Substitutions in a minibinder against a conjugal transfer protein

The target is a conjugal transfer protein from Bacillota, possibly a single domain of it: MLHTLKKDGVVLPNKLWECANGEGHITNVLKHWGHDVVTSDLIDRGSIDKKIDFLKIEDNPYKRRSIITNPPYKQSLEFVRKSIDILETGELAIFHLKIQFLEGKERYKFFKENPPKYVYIHSSRVRCAMNGDFEKYKASAVCYCWFVFEKGFDGETTIRWIE

The starting design is a three-helix minibinder of 63 residues: MSEFKIKDWRDRKLRYILSNKAGRRMLLRSWRRLKKNGPKDEDERELFEFLERNYRALEAAES

The two are predicted to dock like this:
């Protein structure tokens, strides 16, 4: 998953902040690749560097770091907005989100002001009809994307497929 | 996964994106890039063909 981003030309910065670390799945891969990752979460599960309520911070505690995370679903837009607010020009907000992130008037306003630089869409098949249960999975078909925002970017969007 | 099934799912995902105002805006910026730079591989060529087929929706998103 993250290997595909790197292969397809997204240069991940070395210094990263995983601000909703959870069980550390993203962090573990990044550290295995040799990235310098600081971690935070609202809840300390024994593996974070600092307990931080990301949405309540006013100042960036980790200067010169891009942000990469899979945020809590209900607060996805708030996390992306906060990231862009506290980052410096040229730093990245790299978010693993469901494609449904695009839905709604608030997201339209956000995308109008903050176009993504890269969008990586998973090619994987939705398994909603495997056992004849197409109706059960049709509305909940899960497709994830990596949305890569760059502070200060107002250019053209690169969209690519990933495995 | 067969190449046919991959293209079918990709088309469905692109249609979903196109059905959302934010998605249309995103696709518009991708269309501009591909018009300017040209597609660099088969995946981008297929995306560009999709975007060209849907130009009316994309032009409406420019306003």

All structures and binding effects here come from computational prediction, not measurement. Below, residues numbered up to 63 are the binder's, and those from 99 onward are the target's.

Helix 1 lies across I99, L102, E103 and W161, with R10 hydrogen-bonded to S123. Helix 2 runs from Y108 and F111 to the D154–T157 loop, where R29 forms a salt bridge. Helix 3 and the loop before it meet the strand carrying I159, R160 and W161. This design is the first baseline, and a mutant replaces the baseline only by improving on it.

1. R10F, K13A and R29N together are predicted to destabilize the complex greatly. The mutant cannot be placed reliably, so its contacts are unknown. In the baseline, R10 hydrogen-bonds to S123, K13 to the H122 backbone, and R29 pairs with D154. Removing these long, positive side chains together probably costs too much polar anchoring.

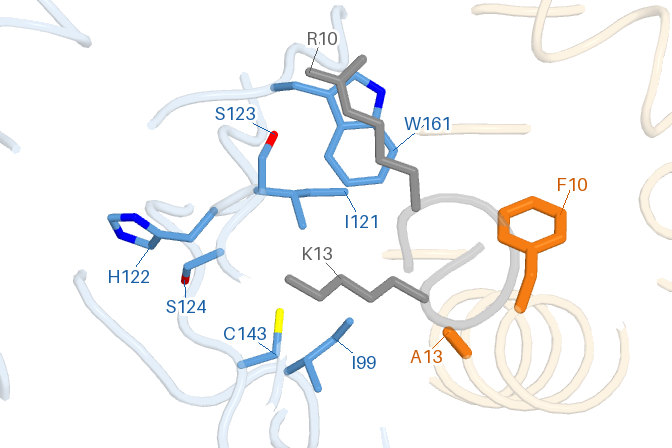
R10F and K13A overlaid on the baseline pose near H122, S123 and W161, with old side chains gray, new ones orange and target residues blue. The close-ups each come from a single predicted structure, whose polar contacts are dashed; some don't hold up in repeat predictions, and the text doesn't count them.

2. A large destabilization is predicted for L14N, R32I and E44K. No dependable binding mode emerges. L14 had rested against W161, R32 against E156, and E44 formed a salt bridge with R160. Lysine at 44 could turn that attraction into repulsion, while asparagine is a poorer partner for tryptophan's ring.

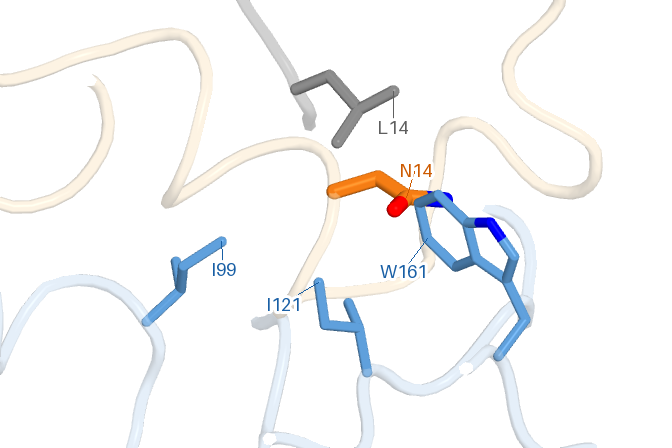
L14N overlaid on the baseline pose, with I99, I121 and W161.

3. K21L with M26V is predicted to stabilize the complex. Leucine keeps the contact with Y108, offering the ring an uncharged surface. V26 touches F111 and P116, giving up methionine's reach to L102, V119 and I159, and A22 now meets R107. Compact hydrophobic residues may seat helix 2 better, though neither substitution is tested alone. This mutant becomes the baseline.

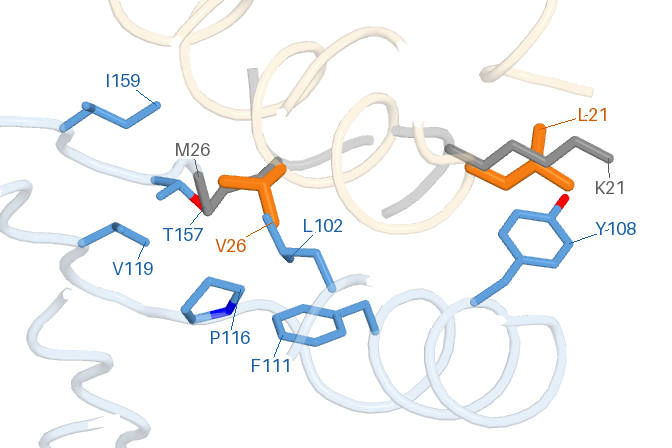
M26V and K21L among L102, Y108, F111 and P116.

4. The combination S30A, R33N and D43Q is predicted to stabilize the complex further. A30 stays against I159, a suitably nonpolar pairing. N33 keeps a hydrogen bond to T158 and adds one to the T157 backbone, while Q43 bonds to the W161 backbone. G23 also gains a main-chain hydrogen bond with L102. The amides plausibly help by satisfying exposed backbone groups. All three substitutions carry into the new baseline.

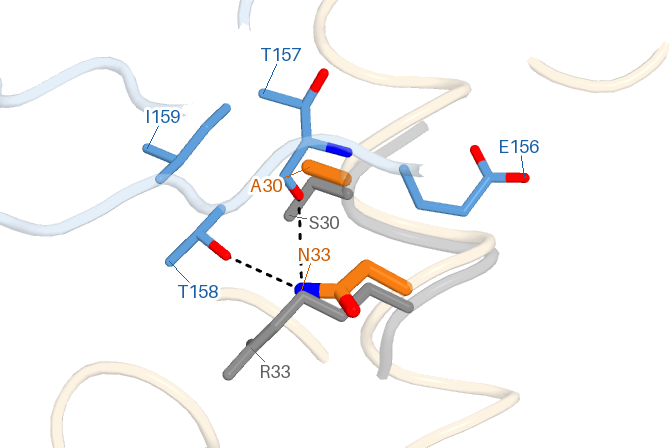
R33N and S30A beside E156, T157, T158 and I159.

5. V26I and R29V are predicted to destabilize the complex severely. I26 trades L102 for I159. V29 touches E156 and T157 but loses arginine's salt bridges to D154 and E156 and the hydrogen bonds to the G155 and T157 backbones. Dismantling that network is the likelier cause.

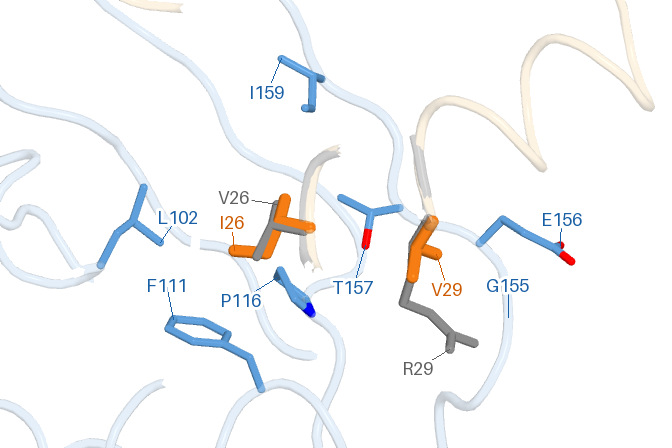
V26I and R29V with F111, P116, E156, T157 and I159.

6. With K13Q, R25L and Y55A, predicted stability is essentially unchanged. Q13 replaces lysine's packing with hydrogen bonds to W161 and the H122 backbone. L25 adds Y108 and F111 to its K112 contact, and position 55 stays off the interface. New contacts do not guarantee a gain, and the baseline stands.

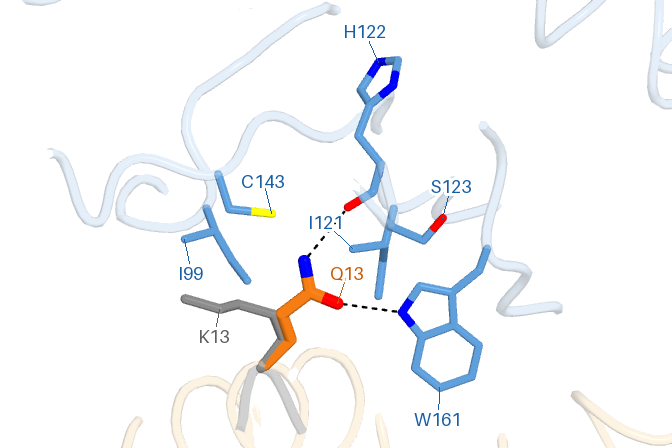
K13Q near H122, C143 and W161.

7. R10L, K13L and S63I are predicted to destabilize the complex. L10 still touches W161 but cannot hydrogen-bond to S123. L13 keeps I99 and exchanges C143 and W161 for I121, and L14 also leaves W161. Position 63 only grazes the target either way, so the cost probably lies in helix 1.

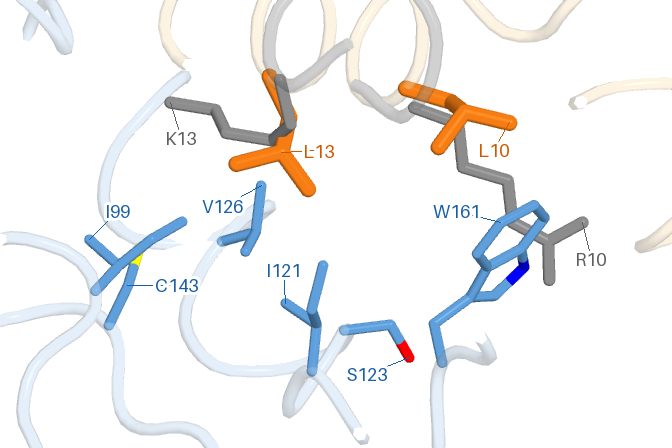
K13L and R10L near I99, I121, S123 and W161.

8. The pair W9M and R25L makes no appreciable difference to predicted stability. Tryptophan had hydrogen-bonded to the H122 backbone and covered S123, S124 and C143; methionine touches S124 and R125. K13 picks up a bond to H122, perhaps compensating, although R10 loses its bond to S123. L25 again reaches Y108 and F111.

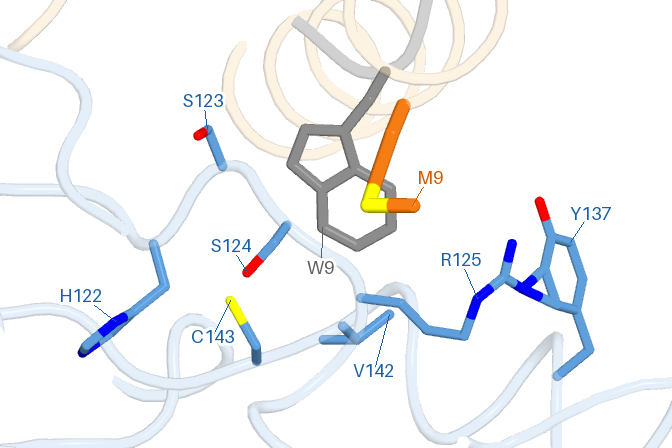
W9M beside H122, S123, S124, R125 and C143.

9. Predictions for R25E, L27F and Q43Y show a sharply destabilized complex. E25 brings a negative charge against Y108 and F111, and the bulkier F27 reaches I121 and I159. Y43 keeps W161 contact but loses the backbone hydrogen bond and R160. Bonds from R10 to S123 and from R29 to T157 also disappear, suggesting that the whole binder shifts.

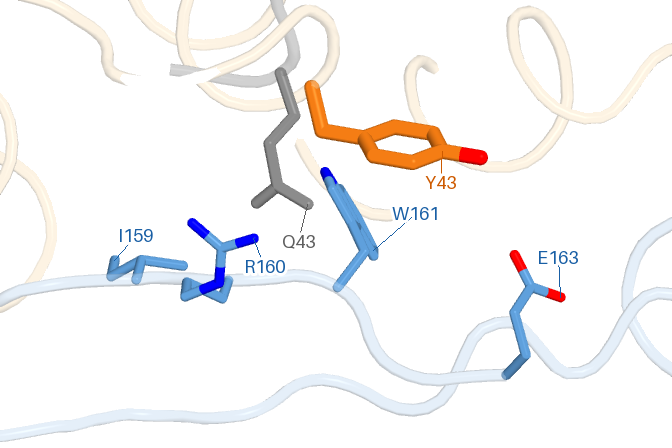
Q43Y next to I159, R160 and W161.

10. W9M with I17M leaves the complex about as stable as predicted for the baseline. M17 meets I99 and L102 just as isoleucine did, so this hydrophobic patch seems to accept either shape. M9 retains only S124, and K13 again bonds to the H122 backbone.

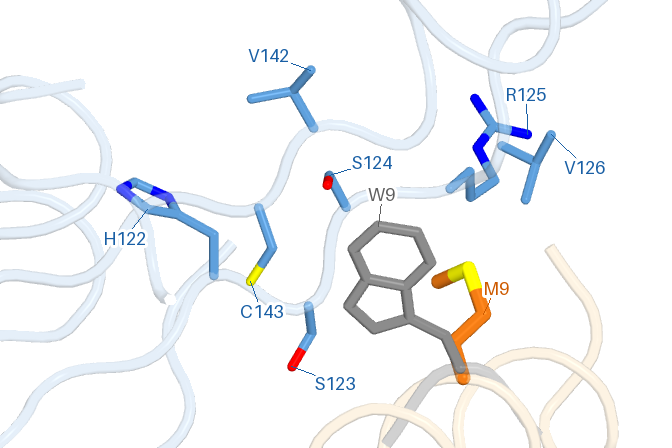
W9M with H122, S123, S124 and C143.

11. Combining W9M and K13Q is predicted to be roughly neutral. M9 merely brushes S123, while Q13 touches I99 and hydrogen-bonds to W161 and the H122 backbone. Glutamine apparently can stand in for lysine, so position 13 may not need a charge.

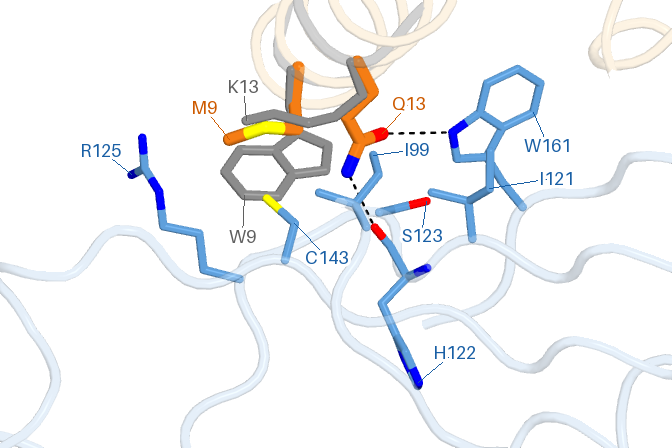
K13Q and W9M near I99, H122, S123 and W161.

12. No real change in stability is predicted for W9M and N20S. M9 makes only glancing contact with S123 and R125, and K13 bonds to H122. The shorter S20 leaves E103 and just skims L102. Neither original side chain appears essential.

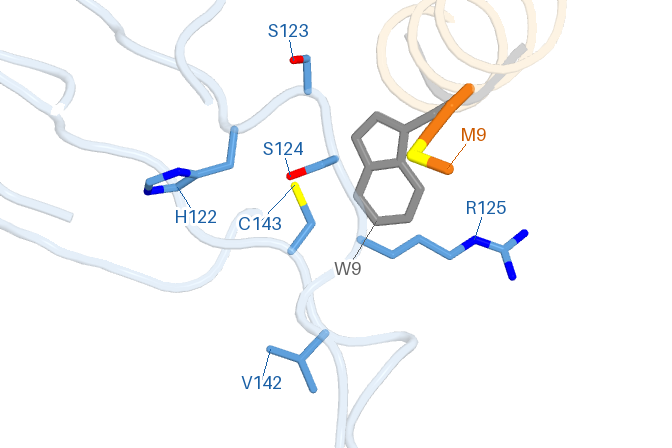
W9M near H122, S123, S124 and R125.

13. K36E, L47A and S63P are predicted to destabilize the complex. Alanine loses leucine's contact with I159, plausibly leaving a gap in the hydrophobic packing. Position 36, previously clear of the target, now brings a like charge close to E156. P63 gives up only faint contacts with Y108 and K112.

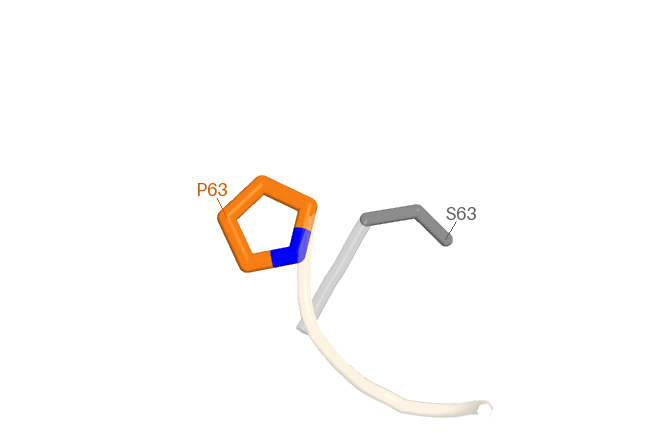
S63P, with no target residue near enough to be drawn.

14. N20P with R29K is predicted to destabilize the complex strongly. The mutant's placement is too uncertain to assign contacts. Lysine keeps the charge but lacks arginine's broad, hydrogen-bonding guanidinium group for the D154–T157 loop. Proline, replacing a residue that touched E103, could also distort the turn into helix 2.

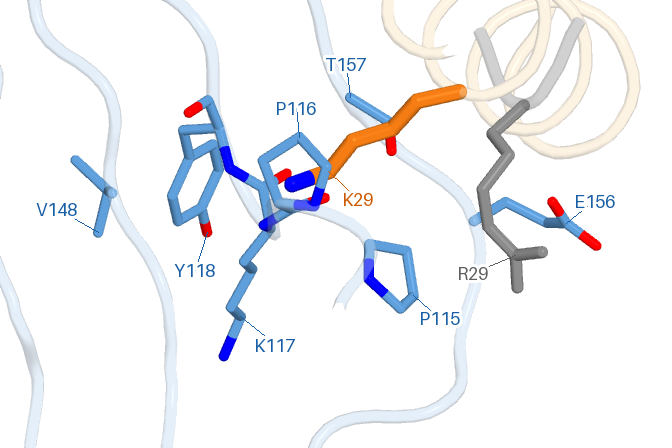
R29K overlaid on the baseline pose, with P115, E156 and T157.

15. R29V and L47Y bring another large predicted destabilization. Again, no trustworthy pose results. Valine cannot form salt bridges with D154 and E156, and tyrosine may be too large for leucine's place against I159. Every replacement of R29 fares badly, though always alongside other substitutions.

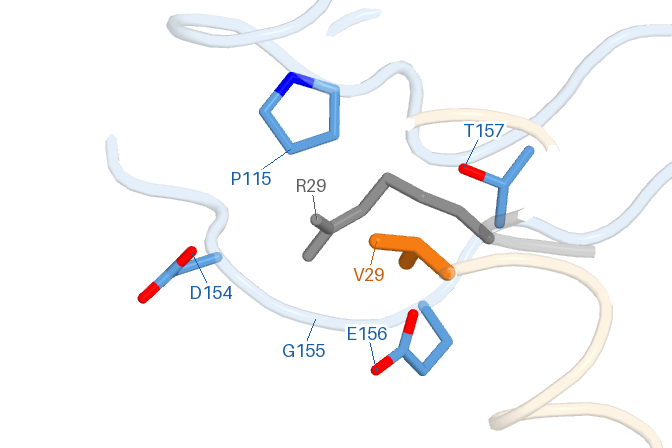
R29V overlaid on the baseline pose, with D154, G155, E156 and T157.

16. The mutant carrying R10F and N33Q is predicted to be far less stable in complex. F10 touches W161 without bonding to S123. Q33, one methylene longer than asparagine, stays against E156 and T157 but loses the hydrogen bonds to T157 and T158, suggesting that reach matters here. R29 also loses its salt bridge to E156.

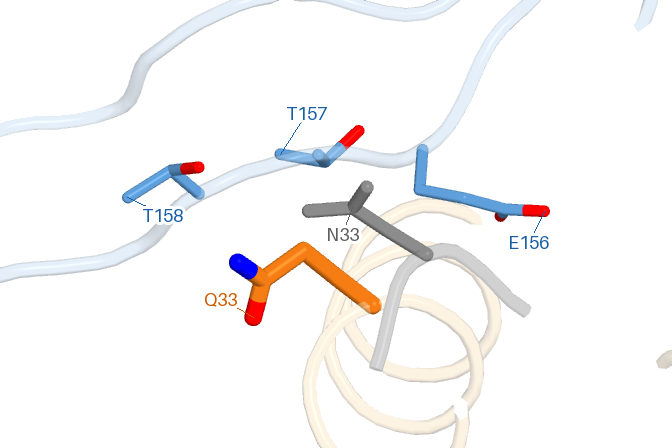
N33Q beside E156, T157 and T158.

17. R10A and K40S are predicted to destabilize the complex heavily. A10 keeps some W161 contact but loses the S123 bond, and the R29–E156 salt bridge breaks. S40 removes a positive charge near R160, which would ordinarily help, so suspicion falls on losing R10. The S123 bond cannot be the whole explanation, since mutant 8 loses it without penalty.

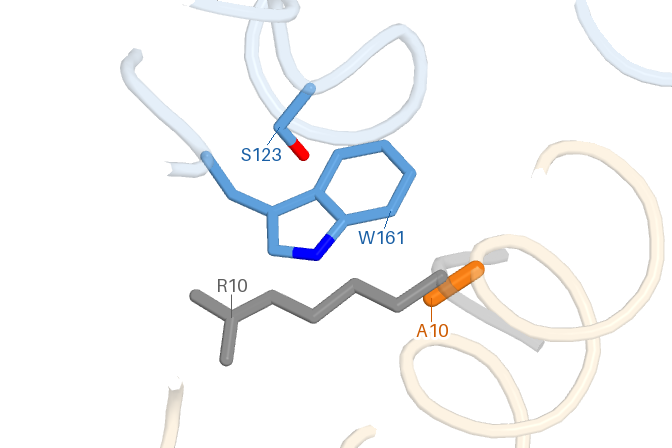
R10A with S123 and W161.

The best design overall is mutant 4, which carries K21L, M26V, S30A, R33N and D43Q: MSEFKIKDWRDRKLRYILSNLAGRRVLLRAWRNLKKNGPKDEQERELFEFLERNYRALEAAES

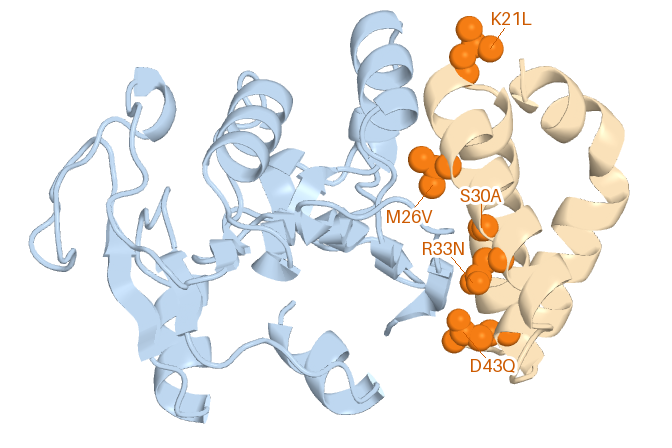
The final complex, with the target pale blue, the binder pale orange and side chains that differ from the start shown as orange spheres.

For this target, the predictions favor a hydrophobic center bordered by well-placed polar groups. Arginine is preferred at 29, against the acidic D154–T157 loop, and at 10, beside S123 and W161. Asparagine at 33 and glutamine at 43 suit the exposed backbone of T157 and W161, while D41 and E44 complement R160. In the center, the favored set is leucine at 21 on Y108, valine at 26 against L102, F111 and P116, and alanine at 30 and leucine at 47 on I159, with isoleucine or methionine at 17.

There is latitude for methionine at 9, glutamine at 13, serine at 20 and leucine at 25, without predicted gain. The predictions argue against replacing R10 or R29, lengthening N33, introducing aromatic bulk at 27, 43 or 47, shrinking L47, and placing like charges next to E156 or R160. Because the substitutions come in groups, each preference remains an inference.